A binder for the group II intron maturase-specific domain-containing protein from Gammaproteobacteria faced a chemically mixed site. Nonpolar side chains lay among charged and hydrogen-bonding groups on helices and loops, and covering the former risked burying the latter without partners.

Target sequence: MGLAAIIRELNPVLRGFANYFRVANCARVLKQVMSWLRRRLRCIQLKQWKKPSRLHRRLKQLGYQPPFRHIRMQSWRNAASPLASLALPNTYLHNDLKLMDLAKVKTGITVPEFGVS

Starting nanobody (VHH) sequence: EVQLVESGGGLVQPGGSLRLSCAASGFNFRYHNMYWVRQAPGKGLEWVSEIEDYDGDTKYPQSVRGRFTISRDNAKNTLYLQMNSLRPEDTAVYYCAKDLGYGGPRSVLTGGAVRGQGTLVTVSS

Backbone model:
């Protein structure tokens, strides 16, 4: 299953999560959850590519110049690798693949003046 | 071909302000973290600020924090640096920069980083 398809299946779950926490107003926690989720999604893509050459091709497509480090494509610890973040930037995940961003969903307790909706 | 063209430099008195611009072309600007770096006469490169591609989060060294503001306009492929409360030690050639590889502000200070020709800022009475 490709990354775009994974995100399409994930978004309904994220929407339900966002609705559940609407009254909690936990923006800082939601930002941390999104950072963790982006790292996990990058790791999944690295595992699907298997070979460092696939990662390096993506980096070249985005305008980065070799040489590139070889990283272990199967390691969950490489989710924080600078190369993974460069190859799969936040803008790509959110704007192109349409990953929902929990940190940018309006949250909070509805009040007449500040929560005008 | 990646191109970065800085403008907006000039002569300004201490305490003054300037706004630098950087026109970018030849790459997908919205996917990249962007940077300002500077080189004072006779000195090495110093990073000045960073702005992230998606959230627009900004980072500054202590020497400019509170005085300089980096911003970007992805629709115009343009990077900006607003410099306020300028001091004589801010005198330098200012470059906008794009990462070539392993990311982070320090990578843009090493050889191989893509930078423009620079714009001179002189802060003097």
């Amino acid at each position: 299953m490709g990354l775009a398809a994974i995100i399409r299946e994930l978004n309904p779950v994220l929407r339900g999560f966002a609705n559940y926490f609407r009254v909690a107003n936990c923006a800082r926690v939601l930002k941390q959850v999104m950072s963790w989720l982006r790292r996990r999604l990058r790791c999944i893509q690295l595992k699907q590519w298997k070979k460092p050459s696939r990662l390096h091709r993506r980096l070249k497509q985005l305008g980065y110049q070799p040489p590139f480090r070889h990283i272990r494509m199967q390691s969950w610890r490489n989710a924080a690798s600078p190369l993974a973040s460069l190859a799969l930037p936040n803008t790509y995940l959110h704007n192109d693949l349409k990953l929902m961003d929990l940190a940018k969903v309006k949250t909070g307790i509805t009040v007449p003046e500040f929560g005008v909706s | 071909e990646v191109q970065l063209v800085e403008s907006g430099g000039g002569l300004v008195q201490p305490g003054g302000s300037l706004r630098l611009s950087c026109a970018a072309s030849g790459f997908n600007f919205r996917y990249h973290n962007m940077y300002w770096v500077r080189q004072a006469p006779g000195k090495g490169l110093e990073w000045v600020s960073e702005i992230e591609d998606y959230d627009g989060d900004t980072k500054y060294p202590q020497s400019v924090r509170g005085r300089f503001t980096i911003s970007r306009d992805n629709a115009k492929n343009t990077l900006y640096l607003q410099m306020n409360s300028l001091r004589p030690e801010d005198t330098a050639v200012y470059y906008c920069a794009k990462d070539l590889g392993y990311g982070g502000p320090r990578s843009v200070l090493t050889g191989g980083a893509v930078r423009g020709q620079g714009t001179l800022v002189t802060v003097s009475s």

All structures and outcomes were computational predictions, untested by experiment. Residues were numbered sequentially along each chain, not by an antibody scheme. Each variant carried a binder mutation and was compared with the parent, the best design up to that point.

Y54K replaced a CDR2 tyrosine that lay against target N90, T91, H94, D101 and K104 and hydrogen-bonded to D101. The predicted interaction lost strength against the parent. No reliable binding geometry emerged, but a flexible lysine presumably could not substitute for the broad ring.

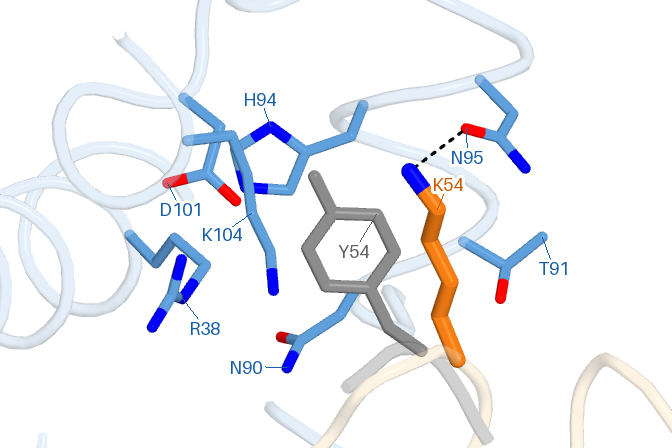
Y54K near target N90, T91, H94, D101 and K104, with the old side chain gray, the new one orange and target residues blue. Each close-up shows one of several predicted models, with close polar atoms joined by dashes; the description keeps to bonds found in a majority of the models.

Y31W enlarged a CDR1 tyrosine that contacted target L62, P89, T91, Y92 and D96, with a hydrogen bond to D96. The mutant was expected to bind less avidly than the parent. Its placement was uncertain, although tryptophan lacks the hydroxyl and may have been too bulky.

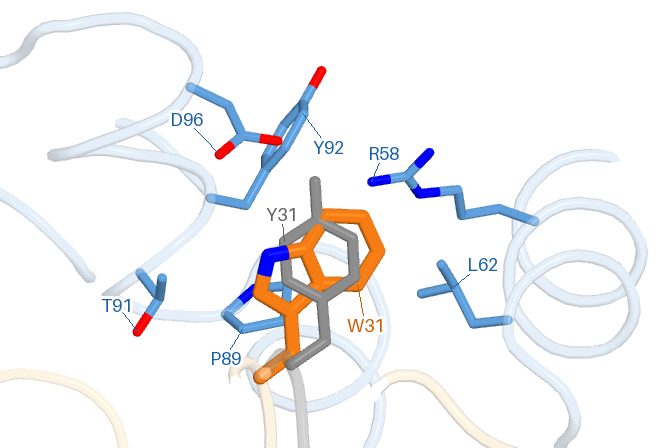
Y31W among target L62, P89, T91, Y92 and D96.

R30Y removed a CDR1 arginine that formed a salt bridge with target D96 and a hydrogen bond from its backbone to target T91. Modelled binding deteriorated. The complex could not be modelled with confidence, but loss of the charge pair was a plausible cause.

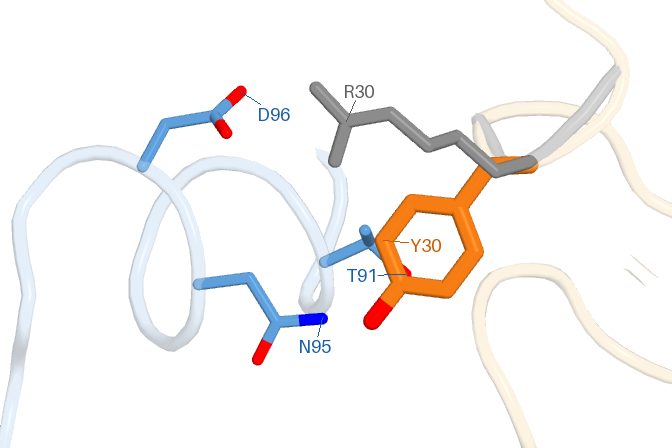
R30Y, superimposed on the parent's pose, with target T91, N95 and D96.

H32L exchanged a CDR1 histidine that rested on target Y64 and hydrogen-bonded to it and to the backbone of target L62. The substitution was about neutral for predicted affinity and was not kept. Leucine preserved the Y64 packing without either hydrogen bond, while binder Y102 lost its packing against target R69. Covering Y64 may therefore have mattered more than the polar contacts.

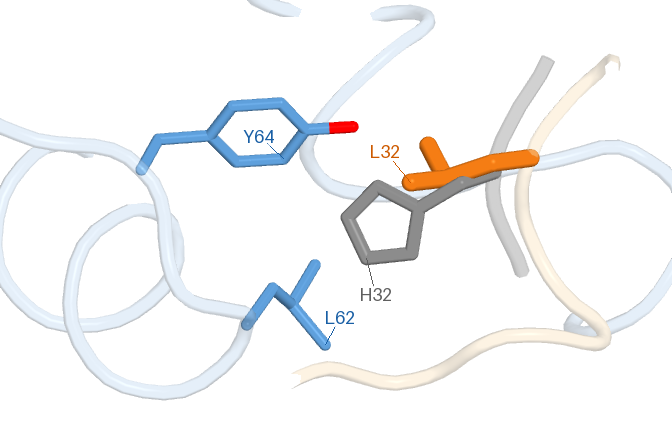
H32L beside target L62 and Y64.

R30N put a short, neutral amide in place of the arginine paired with target D96. Relative to the parent, computed affinity was lowered. No dependable pose was obtained, but the decline with both asparagine and tyrosine suggested that this position needed arginine's charge, its reach, or both.

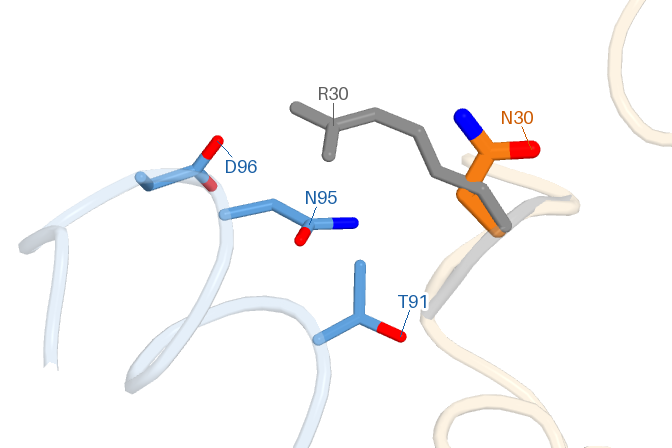
R30N, superimposed on the parent's pose, with target T91, N95 and D96.

G101I added a branched side chain at a CDR3 glycine that only grazed target Y64 and L86. The modelled interaction roughly kept the strength of the parent, which was retained. The variant's geometry was too uncertain for contacts to explain the result.

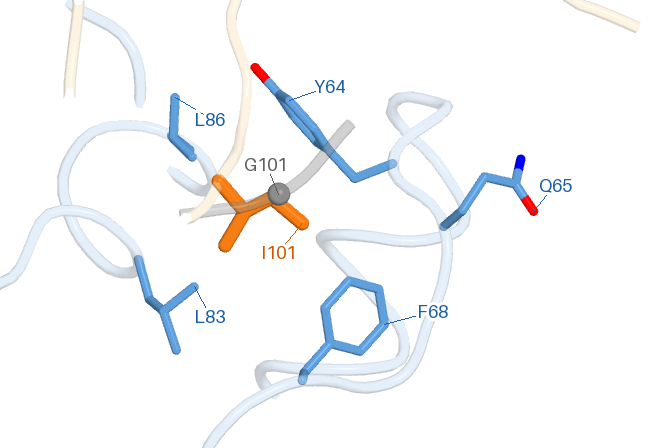
G101I near target Y64, F68, L83 and L86.

N28P changed a CDR1 asparagine that had no consistent target contact. The mutant was predicted to bind far more avidly and became the new parent. Proline packed against target L62, although the packing of binder Y102 on target R69 disappeared. The ring probably supplied a useful nonpolar contact, and its restricted backbone may have held CDR1 in a shape suited to binding.

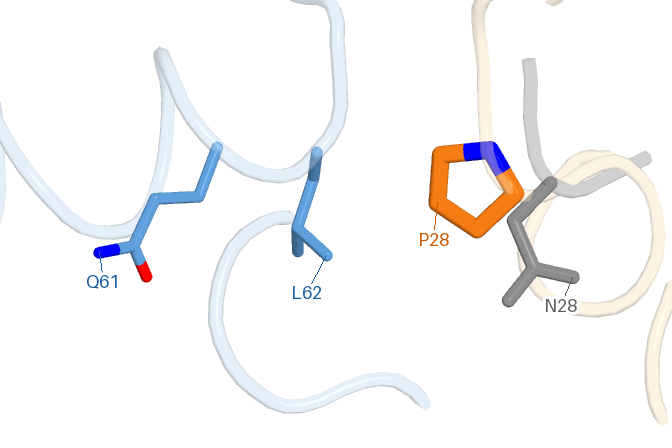
N28P beside target Q61 and L62.

Y54S, made with P28 in place, removed the ring that spanned target N90, T91, H94, D101 and K104. Predicted binding deteriorated sharply. The binder could not be placed reliably, but serine was probably too short to cover this surface or carry its hydroxyl to target D101.

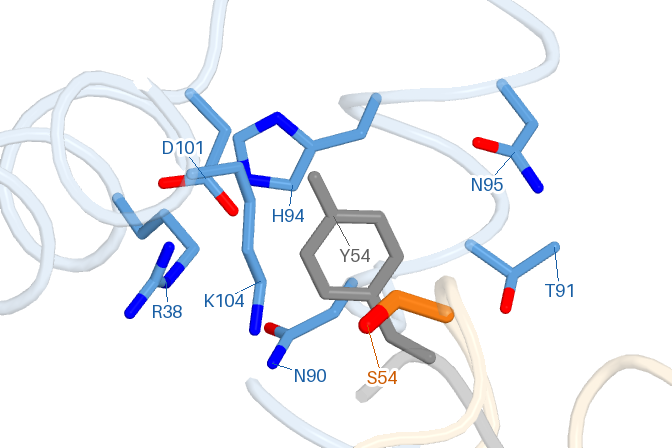
Y54S with target N90, T91, H94, D101 and K104.

P28L replaced the proline resting on target L62. The substitution reduced predicted affinity, and proline stayed. Leucine still contacted L62, which suggested that nonpolar contact alone was insufficient and that proline's rigidity or compact shape contributed.

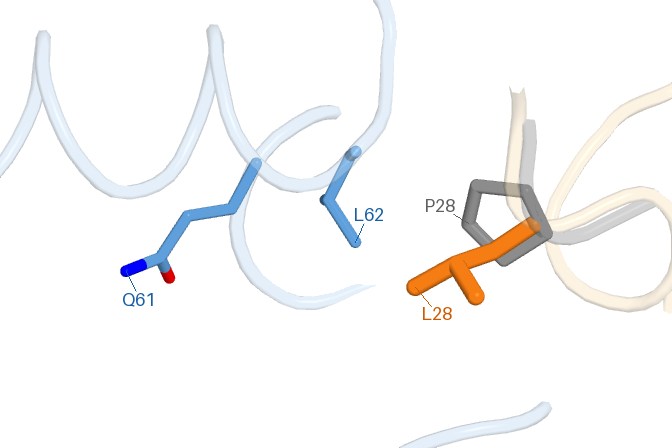
P28L beside target Q61 and L62.

F27L altered a CDR1 phenylalanine in marginal contact with target L62 and G63. Computed affinity was neither clearly raised nor lowered, and the parent stood. Leucine merely brushed target L62, consistent with a minor interface role for either side chain.

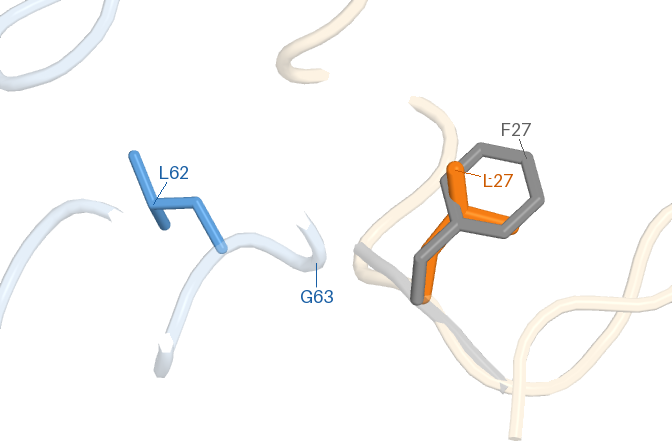
F27L near target L62 and G63.

G101Y placed an aromatic ring at the CDR3 glycine, which in this parent lightly touched target L86. The predicted interaction stayed about as strong, and glycine was retained. Tyrosine packed against target Y64 and L83, so the added contacts did not account for the unchanged outcome.

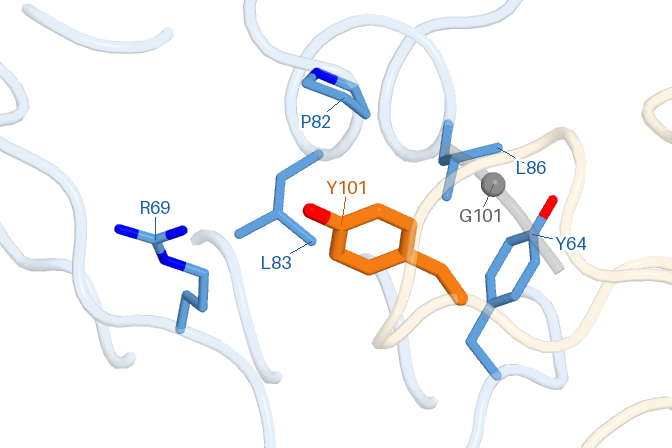
G101Y, with the parent superimposed on the variant's pose, near target Y64, L83 and L86.

D99L made a hydrophobic replacement for a CDR3 aspartate that scarcely reached target Y64. The mutant was expected to bind more avidly, and the parent became N28P+D99L. Leucine touched Y64 just as lightly, leaving the gain unexplained by contacts. Removing a charge near the interface may have eased desolvation or altered the loop's preferred shape.

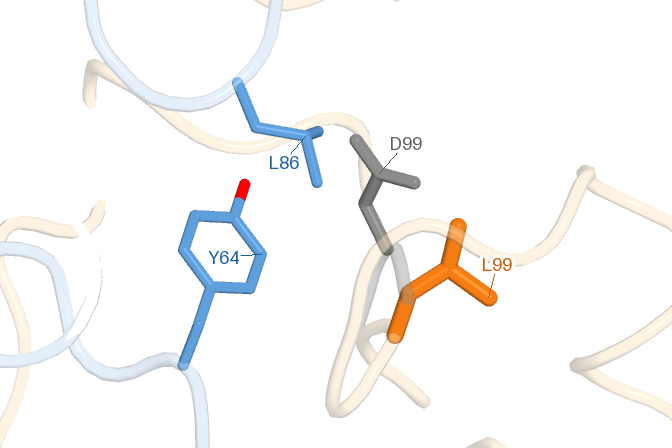
D99L near target Y64 and L86.

Y54T shortened the tyrosine that now contacted target N90, T91, H94, N95, D101 and K104, with hydrogen bonds to D101 and, through its backbone, T91. Modelled binding deteriorated greatly. Threonine retained packing only on target N90 and T91 and lost both hydrogen bonds. Together with lysine and serine, it pointed to a need for a large ring with a polar tip.

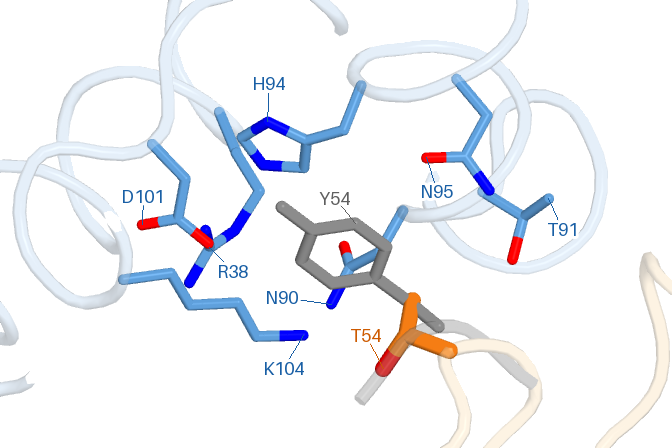
Y54T with target N90, T91, H94, N95, D101 and K104.

D53E lengthened a CDR2 aspartate that hydrogen-bonded with the backbone and side chain of target T91. The substitution enhanced predicted affinity and was carried forward. Glutamate kept those bonds and added one to the backbone of target N90, while binder Y54 lost contact with target N95. The extra methylene probably let the same negative charge reach the target's backbone amides more easily.

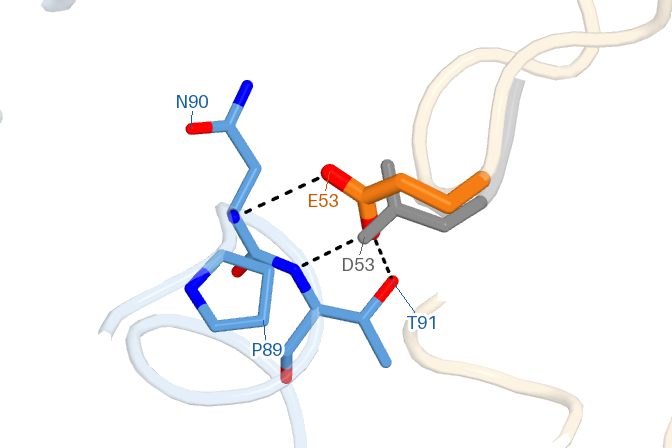
D53E beside target P89, N90 and T91.

G101L introduced an aliphatic side chain where glycine skimmed target Y64 and L86. Relative to the parent, computed affinity was essentially unchanged, and the mutation was not adopted. Leucine lay against target Y64, F68, L83 and L86, and binder Y102 gained packing on L86. As with tyrosine, the benefit of burial may have been offset by losing glycine's backbone freedom.

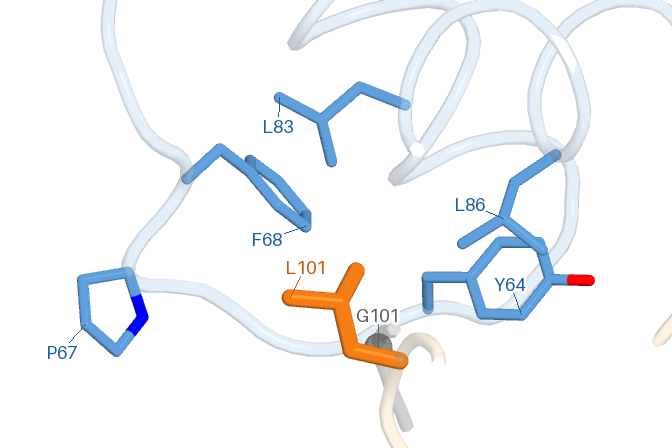
G101L among target Y64, F68, L83 and L86.

The best design overall was N28P+D53E+D99L, which had a confidently modelled interface and was predicted to bind far better than the start.

Final sequence: EVQLVESGGGLVQPGGSLRLSCAASGFPFRYHNMYWVRQAPGKGLEWVSEIEEYDGDTKYPQSVRGRFTISRDNAKNTLYLQMNSLRPEDTAVYYCAKLLGYGGPRSVLTGGAVRGQGTLVTVSS

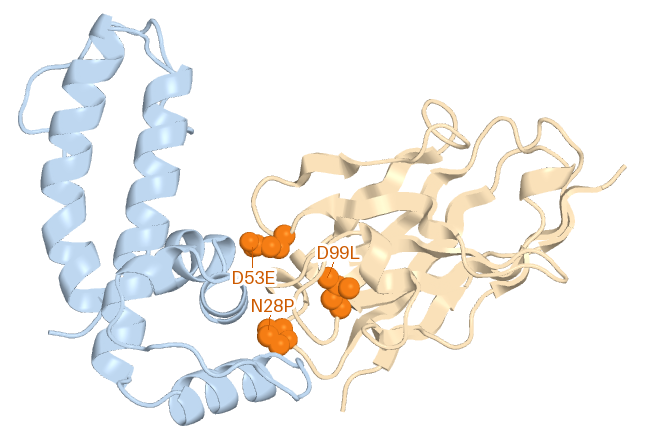
The final complex, with the target pale blue, the binder pale orange and side chains differing from the start as orange spheres.

The predictions favored an interface carried by binder Y31 and Y54, each combining broad packing with a hydrogen bond to a target aspartate, D96 and D101 respectively. Around them, they favored a long cation at binder position 30 to pair with target D96, proline at 28 against target L62, and glutamate at 53 to reach the backbone of target N90 and T91. Leucine was preferred to aspartate at binder position 99 despite little direct contact. Binder positions 27 and 32 tolerated leucine, and extra bulk at 101 brought no clear gain. Binder K98, L100 and Y102 contacted target G63, Q65 and P82, respectively, but were never varied. The changes to avoid, on these predictions, were removing the ring of binder Y54, enlarging Y31 to tryptophan, neutralizing R30 and exchanging P28 for a more flexible residue.